# Substitutions in a nanobody directed at a bacterial acetyltransferase

The target was a bacterial GNAT family acetyltransferase.

Target sequence: MIKELENFEINEVLDIWLKTNIKAHNFIDKNYWINNYELVKTKYIPNSKTLVYKEHNISKGFVSIMNDSFIGALFVLEDYQGKGIGKSLIDYCKNLYPKLELSVYKENTSAVAFYRKCGFKIEKEMQCEDIPNKEYLMKWIK

Starting nanobody, numbered sequentially along the chain: QVQLQESGGGLVQPGGSLRLSCAASGTVGSLDVAGWYRQAPGKERELVASILPDDTTRYAESVEGRFTISRDNVKNTLYLQMNSLKPEDTAMYYCRDRWFGSWGQGTQVTVSS

Structure prediction before any mutation:
Amino acid sequence: MIKELENFEINEVLDIWLKTNIKAHNFIDKNYWINNYELVKTKYIPNSKTLVYKEHNISKGFVSIMNDSFIGALFVLEDYQGKGIGKSLIDYCKNLYPKLELSVYKENTSAVAFYRKCGFKIEKEMQCEDIPNKEYLMKWIK
Amino acid sequence: QVQLQESGGGLVQPGGSLRLSCAASGTVGSLDVAGWYRQAPGKERELVASILPDDTTRYAESVEGRFTISRDNVKNTLYLQMNSLKPEDTAMYYCRDRWFGSWGQGTQVTVSS
Repeated sequence: MIKELENFEINEVLDIWLKTNIKAHNFIDKNYWINNYELVKTKYIPNSKTLVYKEHNISKGFVSIMNDSFIGALFVLEDYQGKGIGKSLIDYCKNLYPKLELSVYKENTSAVAFYRKCGFKIEKEMQCEDIPNKEYLMKWIK
Repeated sequence: QVQLQESGGGLVQPGGSLRLSCAASGTVGSLDVAGWYRQAPGKERELVASILPDDTTRYAESVEGRFTISRDNVKNTLYLQMNSLKPEDTAMYYCRDRWFGSWGQGTQVTVSS
């Protein structure tokens, strides 16, 4: 079941965000994610539309949308990956918005492949503002 | 929602200076991680300069020593001071906010004699 984030679920979502980013981005120092945790909690989650995938009272993944088009976060807990949860979250967003955009690190090849299977196309490759890594800007249009 | 608007572009002779501004508006205040990009006709958009929450700045090699990025958190505005301008600096200049994924519409800088 996919539903909008409720206040009592915020810490659950932040735990998913932290653990999943550290695991998925082993080419980035984990302190990058730890140091940004408070900003994500206090500024970016409250100013986003966040949708939670929940089964049997377990939050298994989430997606956060900024500016009605930008996917700022999409993460699925490791134990529940490979079960179509990420695609379900993306498909839900495709029903809400006429276009979706995102940035994904070039080195995260599994995420790039996932978004391509979801119908996103690489629009350009760019240098990241805050770390020396490159990223793809990817876009889907209904 | 975060909206960005660039200004300050124009026509200038080689060796001249311009100051670009990027005004941010919306539900949040200051830009935490932001940058200036540029795109010349027929070329890829490239990062020119960026600024982090602790005011650490970074520059592309081609502009280092000539350009300075800064921000005013009271006015919620990002700046790019461009000195010693060269014809190869001719491009559309865009500001971007990383966390919201926002882009401005751009401001044209043209350096020619």

All structures and binding effects described here came from computational prediction, not laboratory measurement.

## CDR3 and CDR1

The first variant changed serine 102 to aspartate in the binder's CDR3, where the serine hydrogen-bonded to target Asn67. Predicted binding was impaired, and the starting design remained the reference. Asp102 kept the hydrogen bond but lay near target Glu101, so repulsion between the two acids probably contributed.

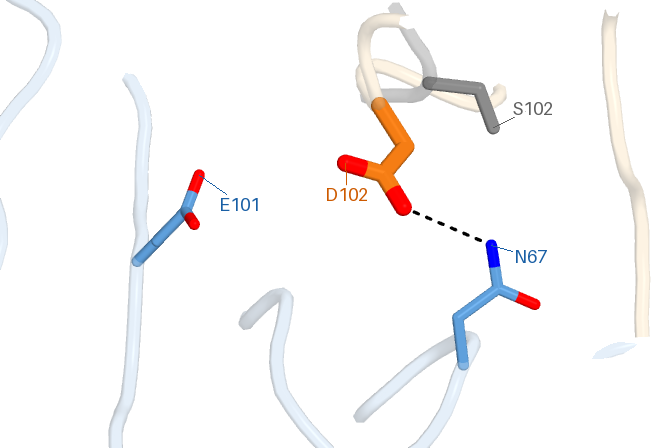
Serine 102 to aspartate near target Asn67 and Glu101, with the old side chain gray, the new one orange and target residues blue. In every panel, a dashed line is a polar contact in that particular model; a bond that most other predictions lack is treated as absent in the text.

Alanine 34 to glycine removed a methyl group from a CDR1 residue that only grazed target Glu129. This substitution improved modelled binding, and the variant became the reference. Gly34 was just as peripheral, but binder Pro53 and Trp99 now packed against target Leu39. Greater backbone freedom may have let the loops settle differently.

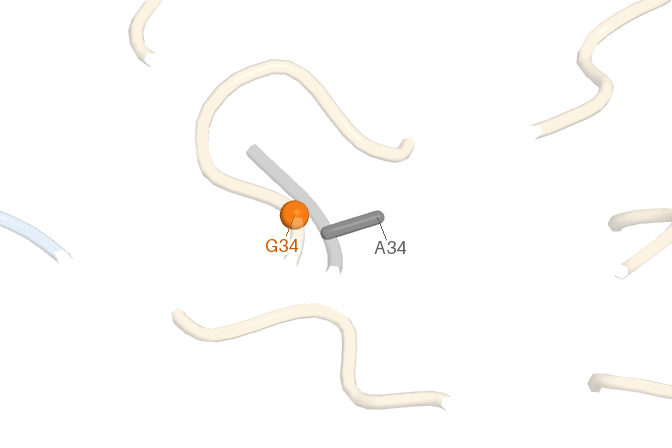
Alanine 34 to glycine, with no target residue close enough to be drawn.

Serine 30 to valine in CDR1 was paired with phenylalanine 100 to arginine in CDR3. The serine brushed target Lys43, while the phenylalanine packed against target Tyr44, Asn47 and Met66 and made a backbone hydrogen bond to Asn67. Predicted affinity decreased, and both were discarded. Val30 had no stable contact, and Arg100 retained only Met66. This variant alone could not apportion the loss between them.

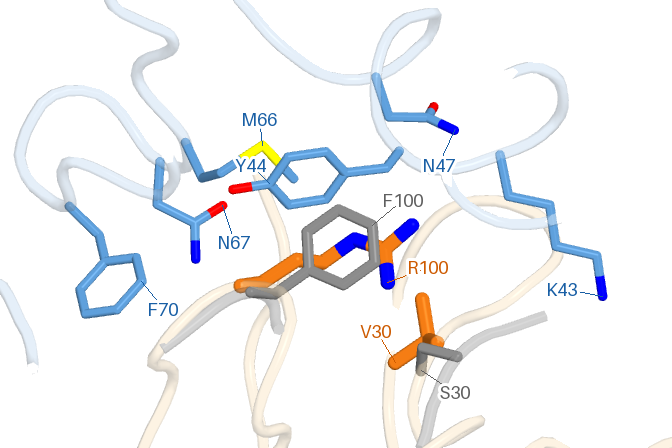
Serine 30 to valine and phenylalanine 100 to arginine, with target Lys43, Tyr44, Asn47, Met66 and Asn67.

## Around the target's acidic loop

Serine 50 to glycine in CDR2 came with arginine 98 to lysine in CDR3. The serine packed on target Glu129 and hydrogen-bonded to its backbone, and the arginine formed salt bridges with target Glu129, Asp130 and Glu135. Together the substitutions made the binder stickier in the model, and both entered the reference.

Gly50 hardly reached the target, and Lys98 kept the bridges to Asp130 and Glu135. Binder Val33 gained packing on target Asp130, as did binder Arg96 on Glu129. Smaller side chains may have let this acidic loop sit closer, although neither substitution was tested alone.

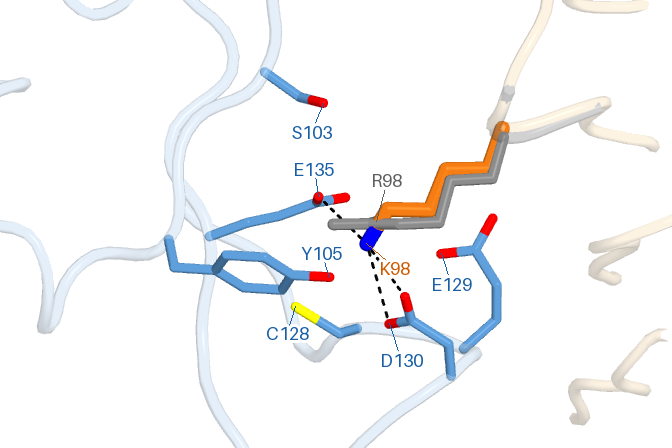
Arginine 98 to lysine, with target Glu129, Asp130 and Glu135.

Glycine 101 to arginine put a long side chain at a CDR3 position that had only skimmed target Phe70. Computed binding weakened, so the glycine stayed. Arg101 packed on Phe70, hydrogen-bonded to target Ser103 and formed a salt bridge with target Glu135. However, binder Gln1 and Val2 lost their hydrogen bonds to target Asp68 and Asn67. Accommodating the arginine may have cost more than its new contacts returned.

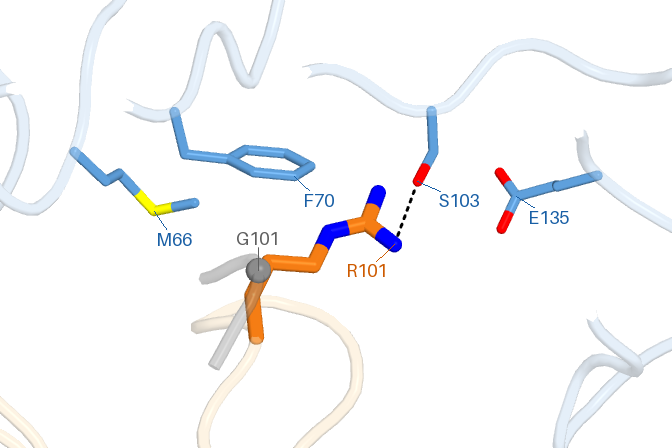
Glycine 101 to arginine, with target Phe70, Ser103 and Glu135.

Arginine 96 to serine shortened a CDR3 residue that packed on target Glu129 and formed salt bridges with both Glu129 and Glu135. The substitution severely impaired predicted binding and was dropped. Ser96 scarcely reached Glu129, the binder shifted on the target, and binder Tyr37 lost its packing on target Met126. A side chain able to engage Glu129 from here seemed to anchor the pose.

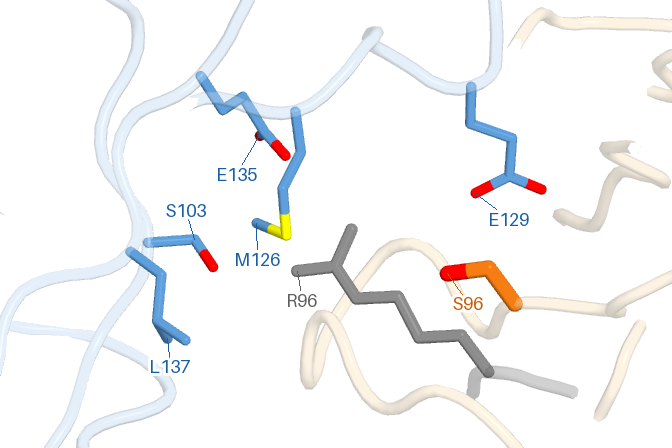
Arginine 96 to serine, with target Met126, Glu129 and Glu135.

## The surface around target Tyr44 and Met66

Phenylalanine 100 to arginine was next made alone, again replacing the ring that lay against target Tyr44, Asn47 and Met66. Predicted affinity was roughly maintained, and the reference did not change. Arg100 kept the Tyr44 and Met66 packing and the backbone hydrogen bond to Asn67, despite approaching the like-charged target Lys43. Its long, flat-ended side chain apparently stood in for the ring. That cast suspicion on Val30 in the earlier pair, though the reference had changed in between.

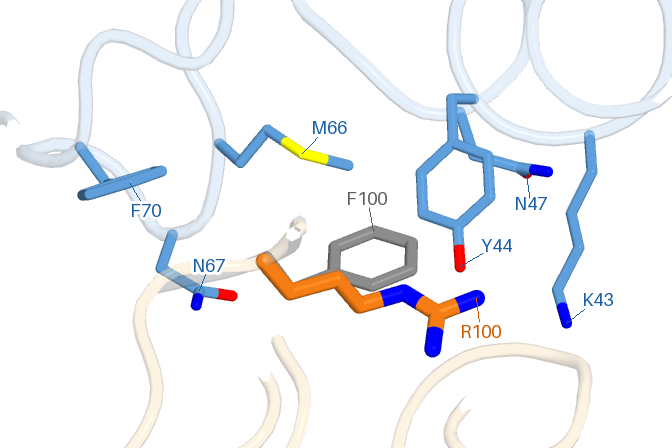
Phenylalanine 100 to arginine, with target Lys43, Tyr44, Met66 and Asn67.

The following variant combined phenylalanine 100 to arginine with valine 28 to isoleucine in CDR1, where the valine packed on target Lys43 and Asn47. The pair left the modelled binder about as sticky as before and was not adopted. Ile28 touched only Asn47, while Arg100 made the same contacts as it had alone.

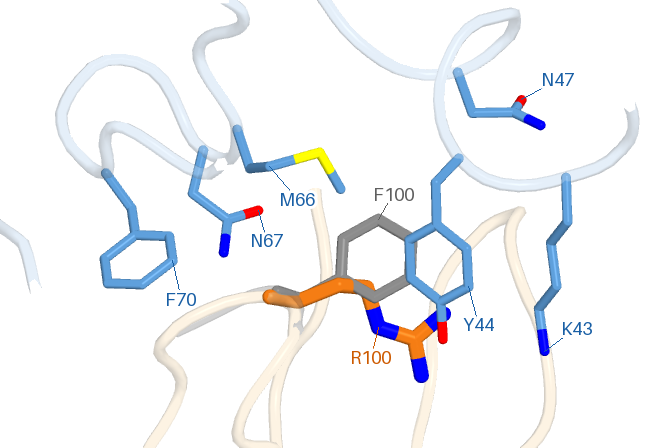
Phenylalanine 100 to arginine in the double variant, with target Lys43, Tyr44, Met66 and Asn67.

Valine 28 to isoleucine was then made by itself, adding one carbon beside target Lys43 and Asn47. Predicted binding was essentially preserved, and the reference kept its valine. Ile28 packed on both residues, suggesting that there was room for the extra carbon but nothing further for it to grip.

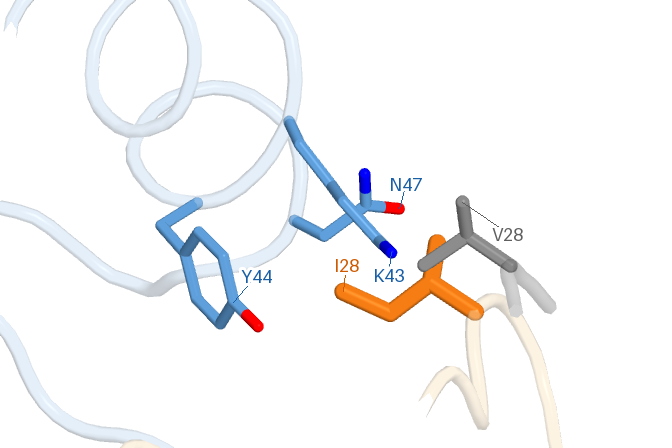
Valine 28 to isoleucine, with target Lys43, Tyr44 and Asn47.

Phenylalanine 100 to isoleucine exchanged the ring resting on target Tyr44, Asn47 and Met66 for a branched aliphatic group. In the model this impaired binding, and it was set aside. Ile100 still touched Tyr44 and Met66 but lost Asn47 and the backbone hydrogen bond to target Asn67. Arginine had kept that bond whenever it was tolerated, so a shape compatible with the bond probably mattered more than hydrophobicity alone.

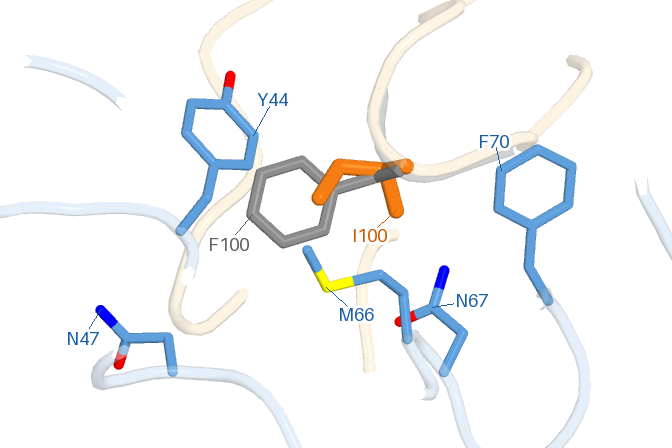
Phenylalanine 100 to isoleucine, with target Tyr44, Asn47, Met66 and Asn67.

## CDR2 and the target's Glu129 and Asp130

Glycine 50 to asparagine was combined with arginine 96 to glutamate. The glycine made only glancing contact with target Glu129, whereas the arginine bridged Glu129 and Glu135. Predicted affinity fell sharply, and neither was kept. The model could not place this binder with confidence, so no new contacts could be assigned. An acid facing two target glutamates was a plausible cause, but crowding by Asn50 could not be excluded.

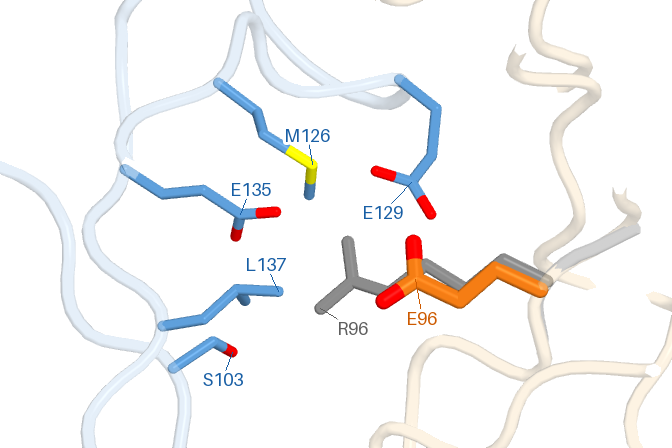
Arginine 96 to glutamate, laid onto the reference's pose, with target Glu129 and Glu135.

Leucine 52 to phenylalanine enlarged a CDR2 side chain that packed against target Asp130. The substitution made the computed binder less sticky and was rejected. Phe52 packed on the same aspartate and nothing else changed, so the contacts did not explain the decline.

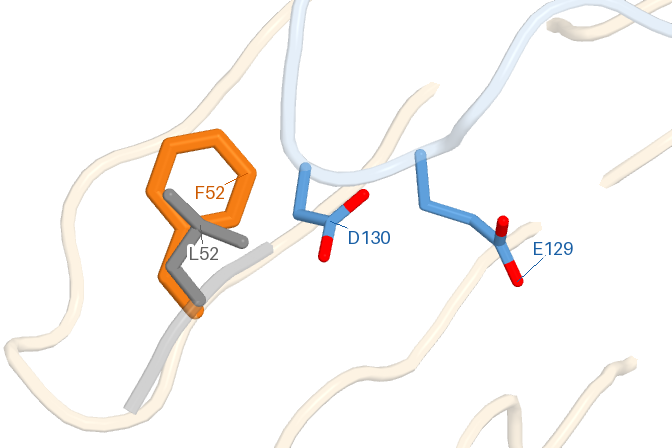
Leucine 52 to phenylalanine, with target Glu129 and Asp130.

Leucine 52 to arginine placed a positive charge at that same contact with target Asp130. Predicted binding improved, and this variant became the reference. Arg52 kept the packing and added a hydrogen bond to the Asp130 backbone. Binder Arg58 and Lys98 gained hydrogen bonds to target Gln127 and Tyr105, respectively, although Lys98 lost its bridge to Glu135. A flexible, positively charged donor probably suited the acidic loop better than either hydrophobic residue, even without a salt bridge of its own.

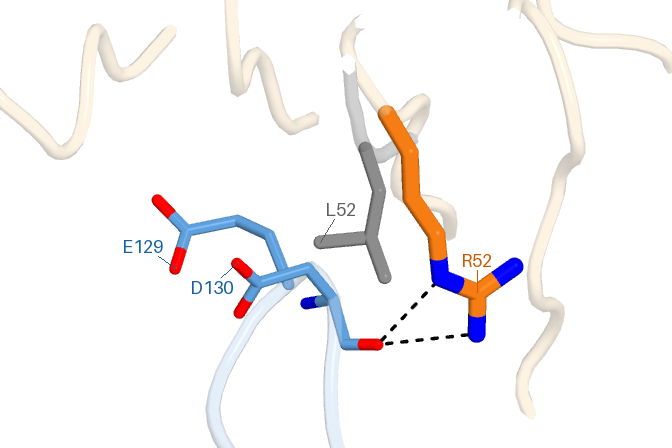
Leucine 52 to arginine, with target Glu129 and Asp130.

## CDR1 and its neighbors across the interface

Aspartate 32 to serine removed a CDR1 carboxylate that formed a salt bridge with target Lys43 and a hydrogen bond with target Tyr44, while packing on both. This impaired modelled binding, so the aspartate was retained. Ser32 touched only target Leu39, and binder Val28 lost its packing on Lys43 and Asn47. Serine presumably lacked the charge and reach to hold CDR1 against this helix.

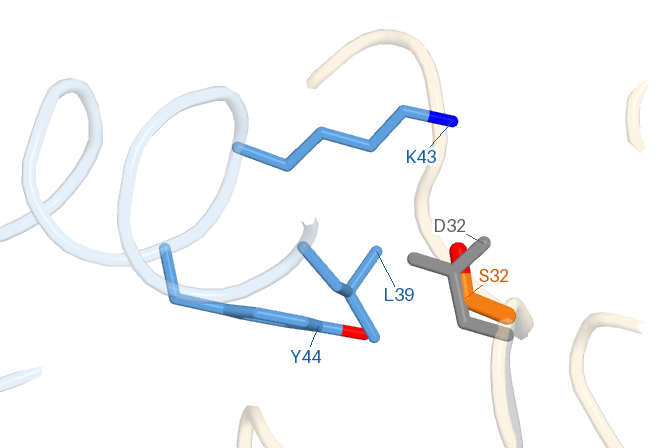
Aspartate 32 to serine, with target Leu39, Lys43 and Tyr44.

Aspartate 32 to leucine and arginine 52 to tyrosine together replaced the binder's partner for target Lys43 and Tyr44 and one of its partners for target Asp130. Predicted affinity decreased greatly, and the reference stood. Leu32, like serine, contacted only target Leu39, whereas Tyr52 preserved both the packing and the backbone hydrogen bond at Asp130. The contacts pointed toward position 32, but losing the charge at 52 may also have counted.

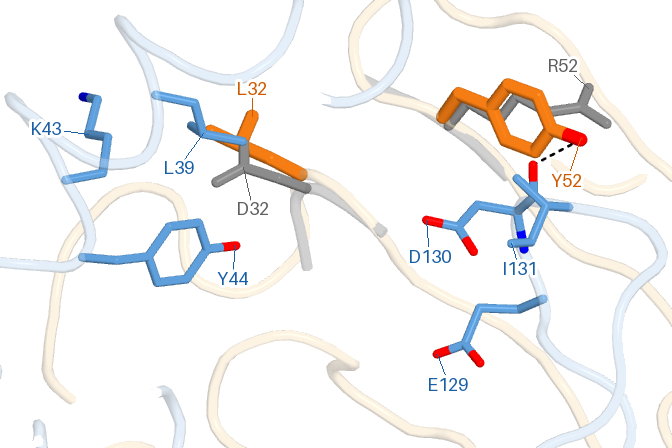
Aspartate 32 to leucine and arginine 52 to tyrosine, with target Leu39, Lys43, Tyr44 and Asp130.

Valine 33 to aspartate in CDR1 was paired with phenylalanine 100 to tyrosine. The valine packed on target Asp130, and the phenylalanine on target Tyr44 and Met66. The pair rendered the binder far less sticky in the model and was not carried forward. Tyr100 kept the old contacts and added packing on target Asn67, while Asp33 brought a negative charge close to Asp130. That repulsion was the likelier cause, though neither substitution was isolated.

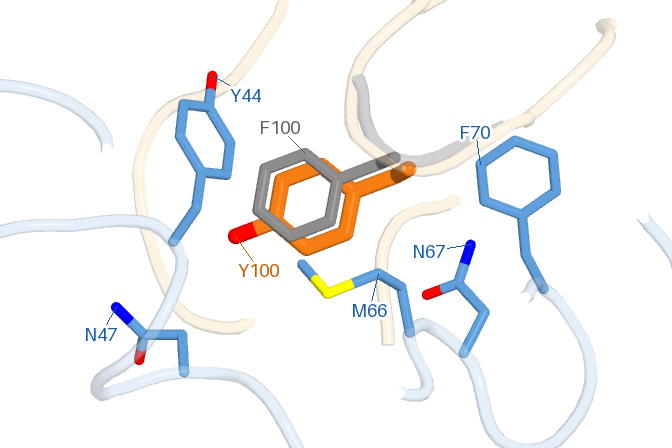
Phenylalanine 100 to tyrosine, with target Tyr44, Met66 and Asn67.

Arginine 96 to histidine altered the CDR3 residue that now packed on target Met126 as well as bridging Glu129 and Glu135. Predicted binding was about the same, and the reference kept its arginine. His96 formed no salt bridges but packed against Glu129 and hydrogen-bonded to it. Set beside the serine result, this suggested that a firm polar contact with Glu129 mattered more than a full positive charge.

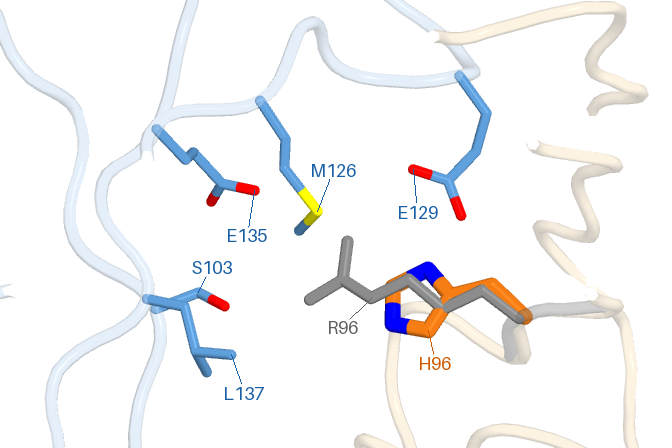
Arginine 96 to histidine, with target Met126, Glu129 and Glu135.

## The interface as a whole

The best design carried alanine 34 to glycine, serine 50 to glycine, leucine 52 to arginine and arginine 98 to lysine. It was predicted to bind far better than the starting nanobody, and its interface was modelled with confidence.

Final sequence: QVQLQESGGGLVQPGGSLRLSCAASGTVGSLDVGGWYRQAPGKERELVAGIRPDDTTRYAESVEGRFTISRDNVKNTLYLQMNSLKPEDTAMYYCRDKWFGSWGQGTQVTVSS

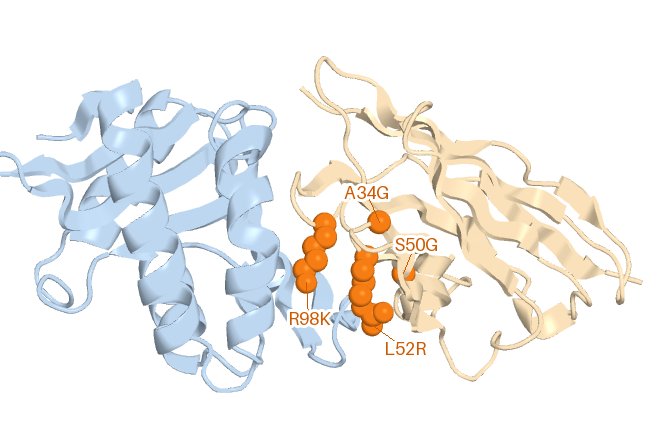
The final complex, with the target pale blue, the binder pale orange and the side chains that differ from the start as orange spheres.

The predictions favored basic or hydrogen-bonding side chains facing the target's Glu129, Asp130 and Glu135: arginine or histidine at binder position 96, arginine at 52 and lysine at 98. Binder Val33, Tyr37, Leu47 and Arg58 lined the same region. Glycine was favored at 34 and 101, and also at 50, although Gly50 and Lys98 were supported only as a pair.

Across the interface, the predictions favored binder Asp32 against target Lys43 and Tyr44, with valine or isoleucine at 28 and Trp99 packed nearby. Position 100 was best served by a side chain that covered target Tyr44 and Met66 while preserving the backbone hydrogen bond to Asn67, as phenylalanine did and arginine could.

The predictions disfavored removing the acid at 32, or placing serine at 96, isoleucine at 100, phenylalanine at 52 or arginine at 101. Every variant that put a new acid near the target's own, at binder position 33, 96 or 102, was also predicted to bind less well, though only the substitution at 102 was tested alone.